# Side-chain swaps in a minibinder against NrdH

The target is the bacterial glutaredoxin-like protein NrdH.

Target sequence: MTAINIKSARVVIYTTLRCPHCQHLKRWLKRNKVPFLDFNVGKPGKMQKQFFEIGGQTVPLIVIGSNKFVGFNPNQLKKVLQREGLL

Starting binder: DLPEVIALIEPLPDKKIPKLYRVTLFVDGEELATVYLDYRKRRAFLVLDDGKPYELVEDKNGEFYFPYDIDNPNALFIAAALKEVMEYLDKEDQ

Folding the sequences together gives this model.
């Protein structure tokens, strides 16, 4: 039995249900074949607590490396992902 | 700010499959997904709450993907993580 660290967790998004911008973001990331982790923050719990601790206020919040982005801005997102080698 | 992601690679005894592994992905200590891996045949199966195996396919570049639409928001991440697991196992098999 062996444990290894997974380095592919380069894109994290914080979302809620019934969030049109979150749906647009997920669709865009899927189209561009960008792996991502989706944390639902619509209910109290660990993910919502983490969201507030990193300064989250509105969704979607996108974390890539040390960068945080609020909302879905595809031109900005493409540039950041290209710089990080994820596109 | 990125979460810690761990793959726990557990060898499973099996009469027919000599290098069968259960790969469990954890995100900040919470289980995200379980993938069963036949390492020698390079066949992998994601098992969801419905108990059904969803096969991932490896392409020529060693990239895994689901050849169908799967209702799991983390499907692309799971496939990418499986590639890292295979790279680890390939090094161990030398």
């Amino acid at each position: 039995m062996t444990a290894i660290n997974i380095k592919s967790a380069r894109v994290v998004i914080y979302t809620t249900l019934r969030c049109p911008h979150c749906q647009h973001l997920k669709r865009w990331l899927k189209r561009n074949k960008v792996p991502f982790l989706d944390f639902n923050v619509g209910k109290p719990g660990k993910m919502q607590k983490q969201f507030f601790e990193i300064g989250g206020q509105t969704v979607p919040l996108i974390v890539i490396g040390s960068n945080k982005f609020v909302g879905f801005n595809p031109n900005q997102l493409k540039k950041v992902l290209q710089r990080e080698g994820l596109l | 700010d990125l979460p810690e992601v761990i793959a726990l690679i557990e060898p499973l005894p099996d009469k027919k499959i000599p290098k069968l592994y259960r790969v469990t992905l954890f995100v900040d200590g919470e289980e995200l997904a379980t993938v069963y891996l036949d390492y020698r045949k390079r066949r992998a199966f994601l098992v969801l709450d419905d108990g059904k195996p969803y096969e991932l396919v490896e392409d020529k570049n060693g990239e895994f993907y689901f050849p169908y639409d799967i209702d799991n928001p983390n499907a692309l991440f799971i496939a990418a993580a499986l590639k890292e697991v295979m790279e680890y196992l390939d090094k161990e098999d030398q």

All structures and outcomes below are model predictions, and none has been checked by experiment.

## Step 1: E84M

E84, on the binder's first helix, lay against target I6 and K7 and hydrogen-bonded to S8 and the backbone of K7 and S8. The swap to methionine ranked worse, so the starting design remained the parent. M84 touched the same residues but made no hydrogen bonds, suggesting that this target loop favors a polar partner.

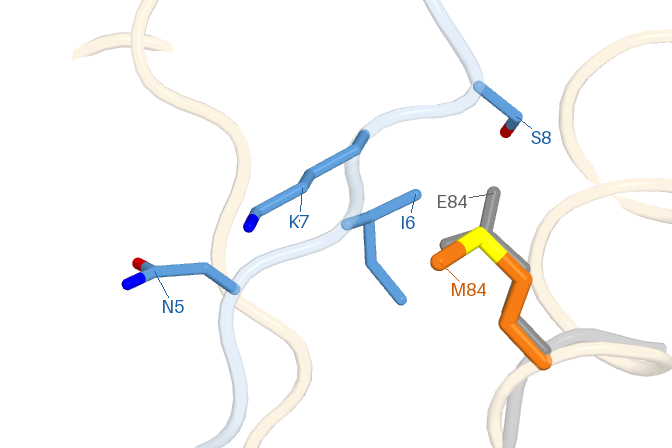
E84M beside target I6, K7 and S8, with the old side chain gray, the new one orange and target residues blue. Each close-up shows one of several predicted models, with close polar atoms joined by dashes; the text goes by what most predictions agree on, which may be fewer bonds.

## Step 2: A7R

Binder A7, in the first strand, paired backbone to backbone with target I4 and touched I6. Arginine was predicted to impair binding severely and was dropped. The model could no longer place the binder reliably, perhaps because a long, charged side chain did not fit between the chains.

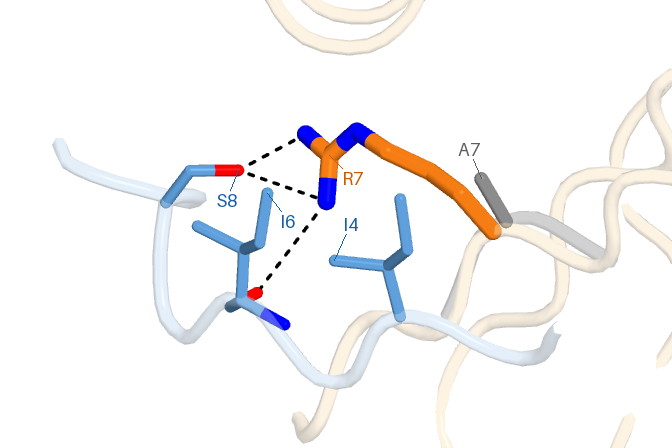
A7R with target I4, I6 and S8.

## Step 3: F77L

The binder's helical F77 rested against target I6, S8, A9 and L37. Leucine was inferior by the score and was not kept. It held A9 and L37 and gained P35 but lost I6 and S8, so the broader ring probably bridged this surface better.

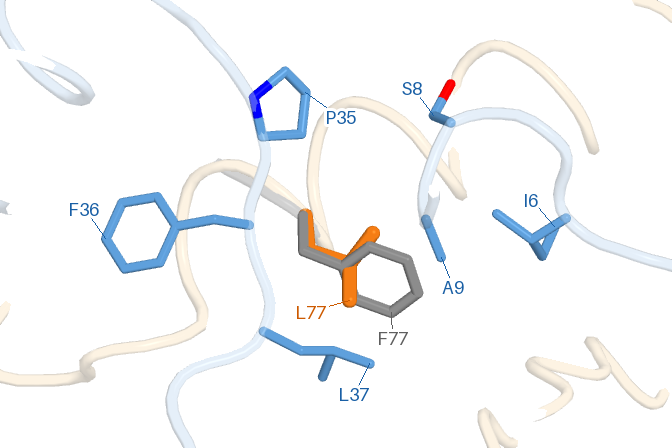
F77L amid target I6, S8, A9, P35 and L37.

## Step 4: L2M

L2, in the binder's opening loop, touched target R10 and G65. Methionine improved predicted binding, and this design became the parent. M2 kept those neighbors and added V11, V63 and I64, its flexible, unbranched chain apparently reaching further onto the target's hydrophobic strands.

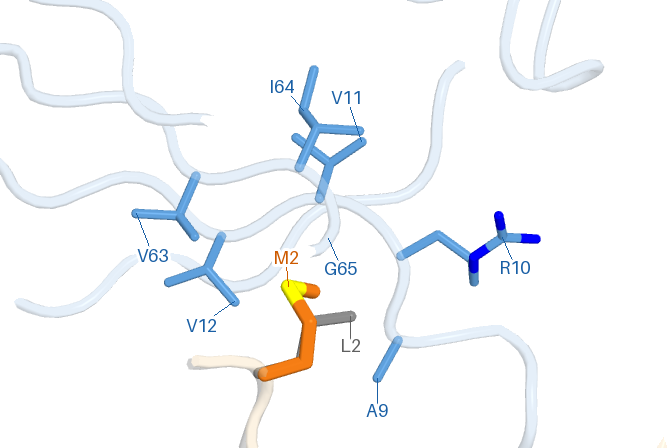
L2M near target R10, V11, V63, I64 and G65.

## Step 5: L25A

Binder L25, in the second strand, only grazed target I6. Alanine ranked far worse and was discarded. It made no lasting target contact, but so faint a loss hardly explains the result. Leucine may instead have supported the binder's own core.

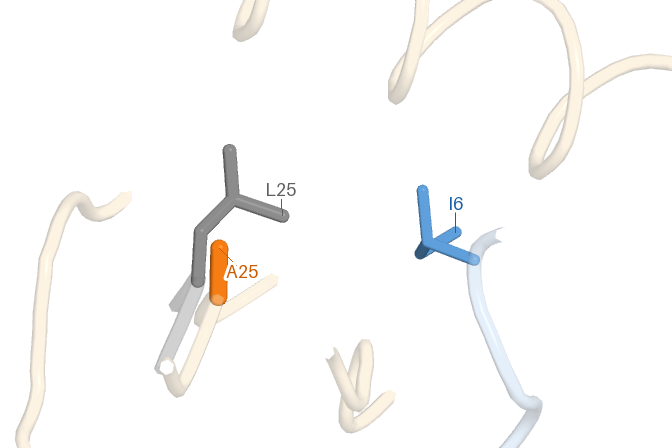
L25A and target I6.

## Step 6: V5F

V5, in the binder's first strand, shared a backbone hydrogen bond with target I6 and leaned on I6 and A9. With phenylalanine, predicted binding was sharply reduced, and the parent stood.

F5 kept these contacts and reached target L37. Elsewhere, binder M2, D28 and L32 gained contacts with target V12, Q50 and L37, respectively, while M2 lost target I64 and binder P73 lost target D38. The ring may have pushed the interface into a less favorable fit despite the added contacts.

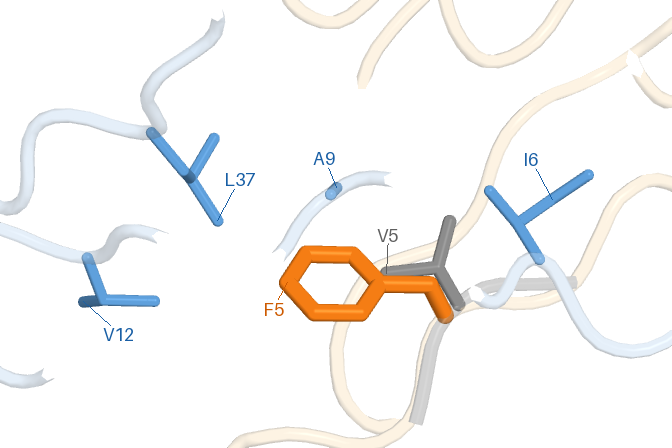
V5F with target I6, A9, V12 and L37.

## Step 7: V5A

The same binder valine, against target I6 and A9, was next swapped for alanine. This was superior by the score and became the parent. A5 kept its backbone bond and packing with target I6 but let go of A9, and binder I6 eased away from target N5. Together with step 6, this suggested a tight site where less bulk let the chains settle.

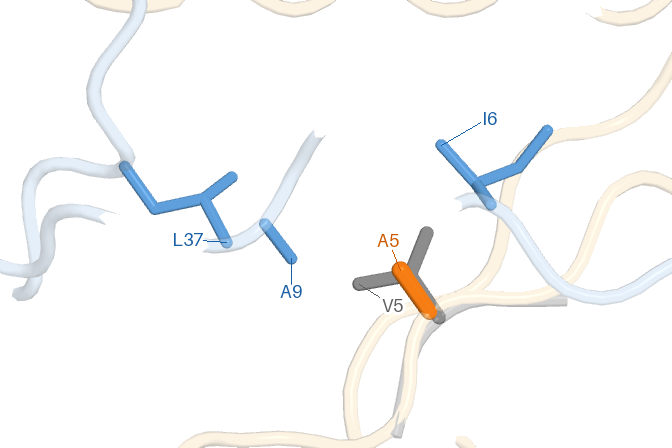
V5A beside target I6, A9 and L37.

## Step 8: P11I

Binder P11, in the first strand, just brushed target M1. Isoleucine left predicted binding essentially unchanged and was not adopted. It found no consistent target partner, as might be expected at the interface's edge.

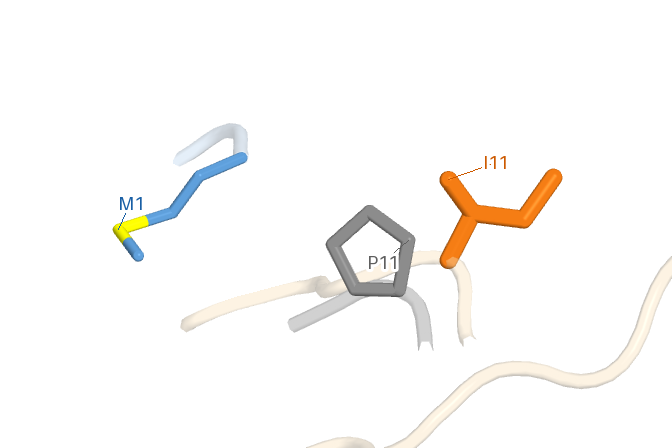
P11I and target M1.

## Step 9: P73S

P73, in a binder loop, sat against target D38. Serine was predicted to improve binding and joined M2 and A5 in the parent. S73 still touched D38 and now hydrogen-bonded to both it and target K26. A small residue able to donate and accept hydrogen bonds probably suited these charged neighbors.

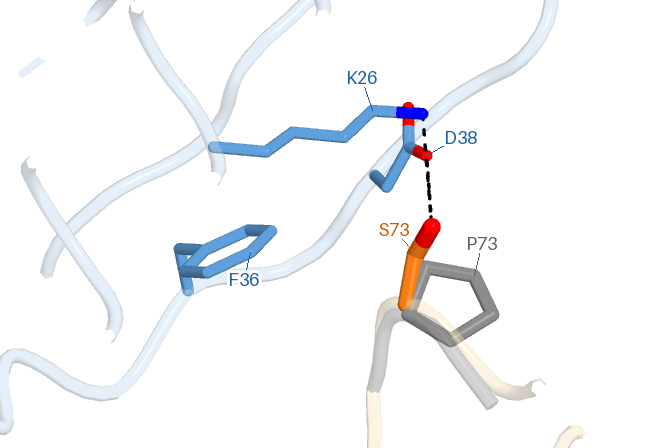
P73S with target K26, F36 and D38.

## Step 10: A81L

The binder's helical A81 contacted target I6. Leucine ranked much worse and was rejected. No dependable bound arrangement emerged, plausibly because the larger side chain crowded the space between the helix and target I6.

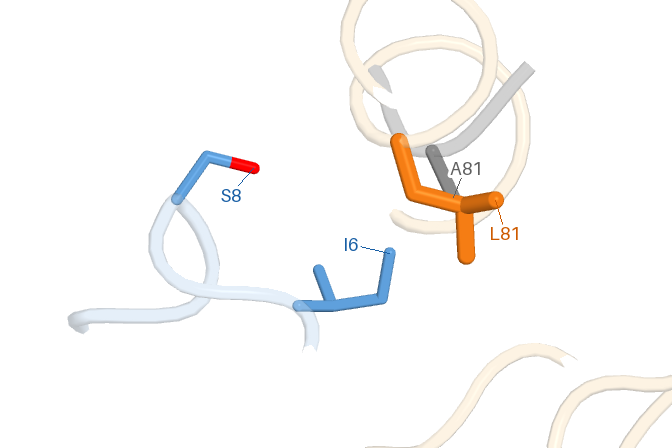
A81L near target I6 and S8.

## Step 11: L76M

On the same helix, binder L76 lay against target K30, K33 and P35. Methionine reduced predicted binding, so leucine stayed. M76 retained those contacts and added target V34, which left the decline unexplained by contacts alone.

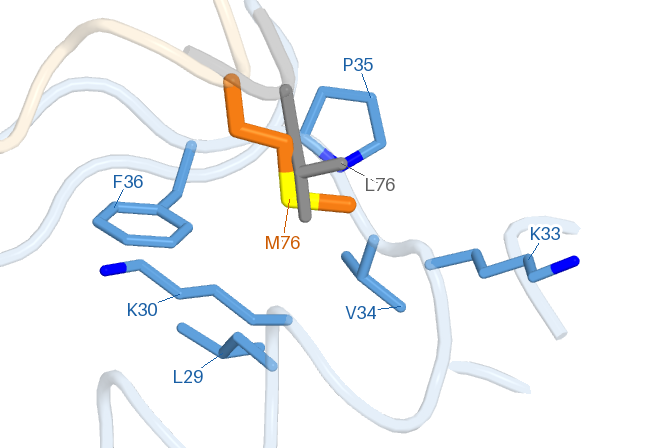
L76M among target K30, K33, V34 and P35.

## Step 12: E4D

Binder E4, in the first strand, made only glancing contact with target N5. Aspartate ranked about level with the parent, which was retained. The shorter acid had no persistent target contact, but there had probably been little to lose.

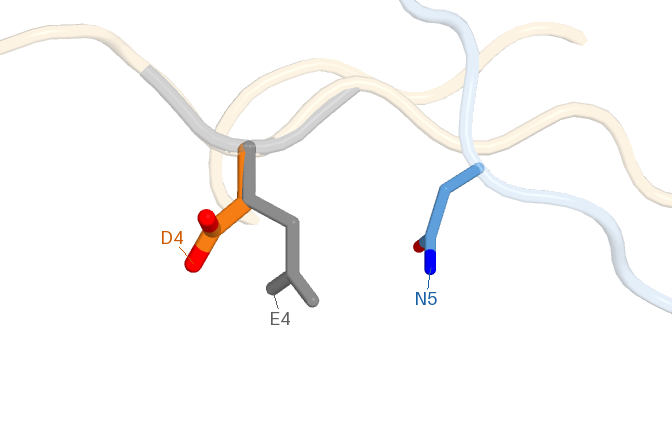
E4D and target N5.

## Step 13: S73F

Binder S73 touched target D38 and hydrogen-bonded to it and K26. Phenylalanine was far inferior by the score, and serine stayed. The ring lay against target K26 and F36 but gave up the hydrogen bonds and the D38 contact, reinforcing the inference that this site favored something small and polar.

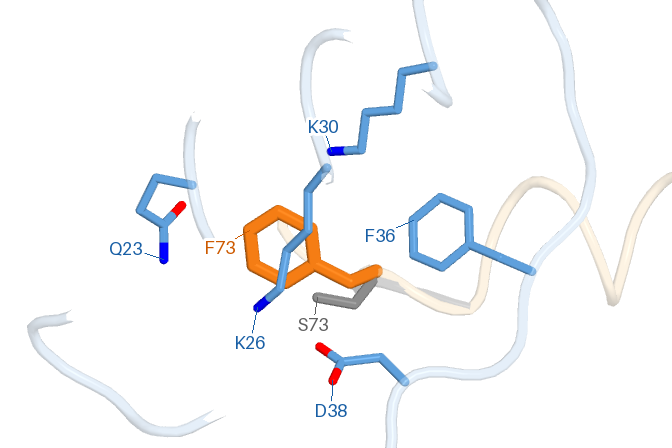
S73F with target K26, F36 and D38.

## Step 14: E10A

E10, in the binder's first strand, rested on target M1. Alanine made no appreciable difference to the ranking and was not carried forward. It still touched M1, so the acid group seemed dispensable.

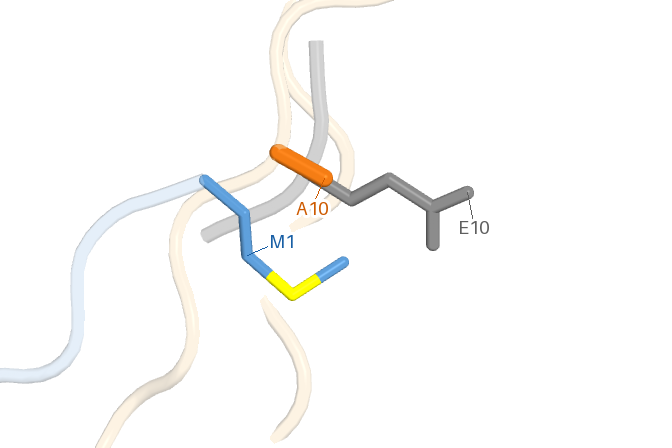
E10A and target M1.

## Step 15: E10D

Binder E10, against target M1, was then shortened to aspartate. Predicted binding was about the same, and the parent was kept. D10 only skimmed M1, and binder L8 lost its hold there, suggesting that packing on the target's first residue contributed little.

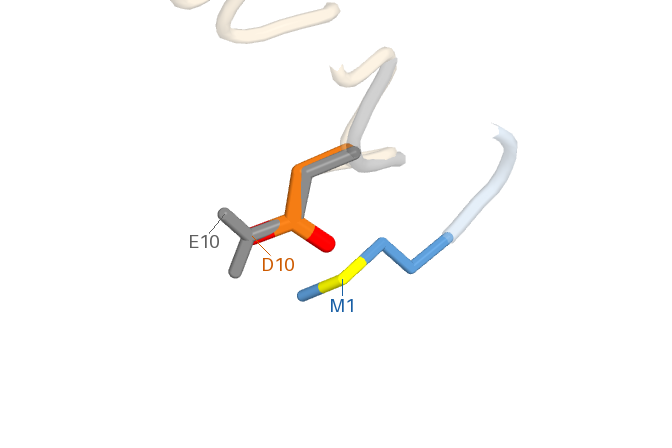
E10D beside target M1.

## Step 16: E84I

Binder E84, with its packing on target I6 and K7 and hydrogen bonds to K7 and S8, was swapped for isoleucine. This was predicted to impair binding greatly and was discarded. I84 touched only target I6, and binder M2 lost target I64. Like methionine, isoleucine could not replace the hydrogen bonds, and its shorter reach may explain the heavier penalty.

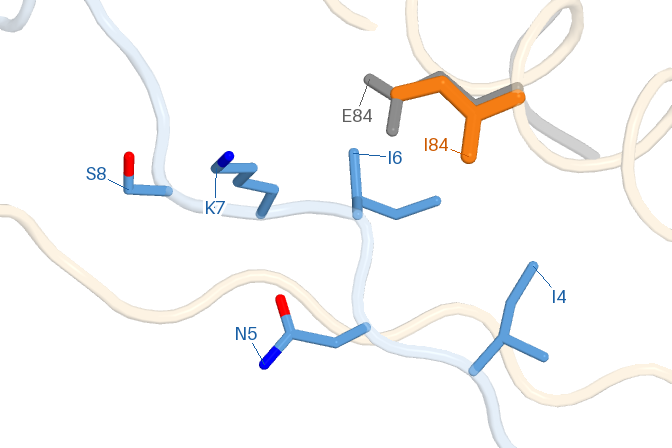
E84I with target I6, K7 and S8.

## Step 17: M2L

Binder M2, now touching target R10, V11, V12, V63, I64 and G65, was returned to leucine. The design ranked worse, so methionine remained. L2 reached only G65, supporting the idea from step 4 that methionine's reach mattered.

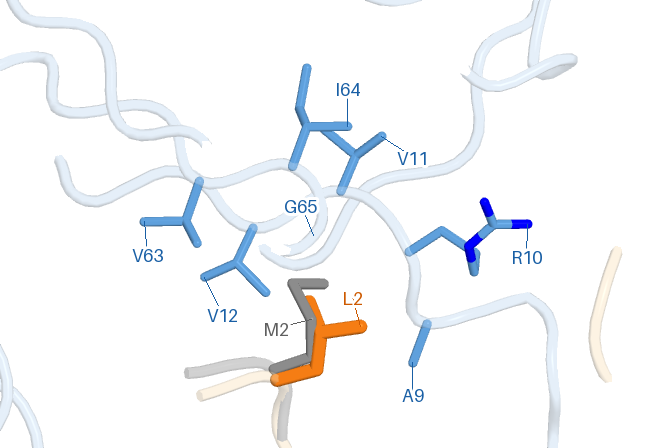
M2L near target R10, V11, V12, V63, I64 and G65.

## Step 18: I6F

The binder's I6, in its first strand, lightly touched target A3, I4, N5 and I6. Phenylalanine was comparable by the score and was not taken up. Its contacts were equally faint, so this side chain probably faced mostly away from the interface.

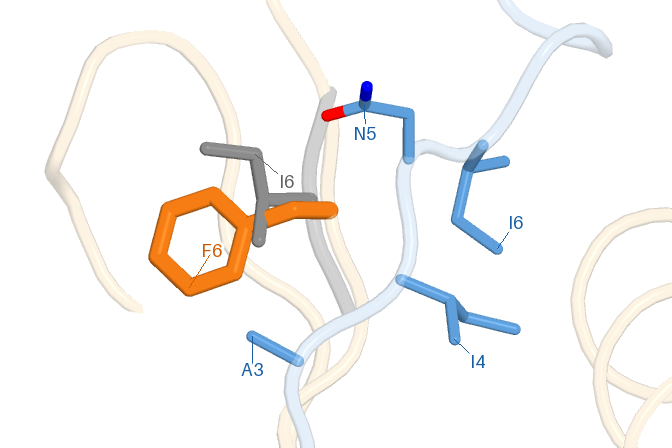
Binder I6F alongside target A3, I4, N5 and I6.

## Step 19: E10Y

Binder E10, still against target M1, was swapped for tyrosine. Predicted binding was effectively unchanged, and the parent stood. Y10 also rested on M1, and the position appeared indifferent to the sizes and charges tried.

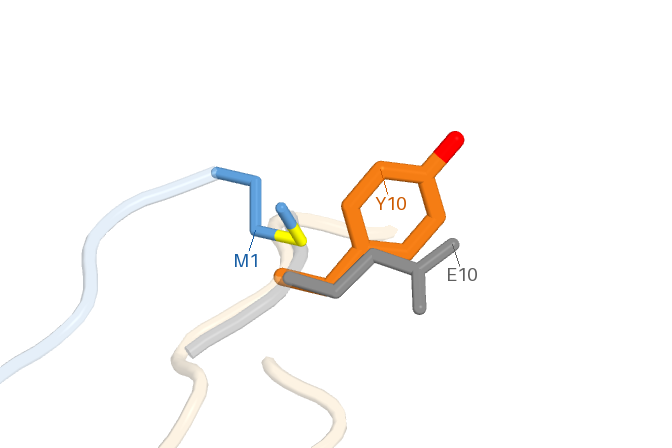
E10Y and target M1.

## The final design

The best design carried L2M, V5A and P73S. It ranked far better than the start, and its interface was predicted with confidence.

Final binder: DMPEAIALIEPLPDKKIPKLYRVTLFVDGEELATVYLDYRKRRAFLVLDDGKPYELVEDKNGEFYFPYDIDNSNALFIAAALKEVMEYLDKEDQ

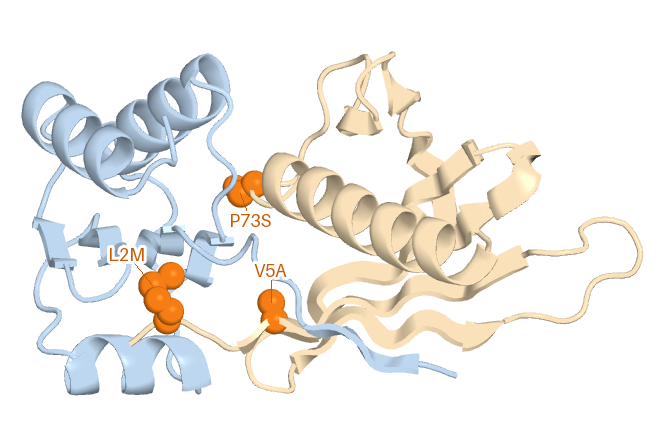
The final complex, with the target pale blue, the binder pale orange and the side chains that differ from the start as orange spheres.

## What this target wants from a binder

The predictions favored a binder strand whose positions 5, 7 and 9 paired with the backbone of target I6, I4 and T2, with a helix packed alongside. Around target I6, they favored alanine at binder positions 5, 7 and 81, and the phenylalanine ring at 77.

Elsewhere, the preferred binder residues were methionine at 2, reaching target V11, V12, V63 and I64, and leucine at 76, against target K30, K33 and P35. Hydrogen bonding was favored from a small serine at 73 to target K26 and D38, and from glutamate at 84 to the target's K7–S8 loop. Binder V27 on target L37 and F39, and the salt bridge from binder E30 to target K46, persisted but were never varied.

The predictions argued against bulk at binder positions 5, 7 and 81, hydrophobic replacements at 73 and 84, and trimming L25, which may support the fold. Binder positions 4, 6, 10 and 11 tolerated the swaps tried but offered no predicted gain.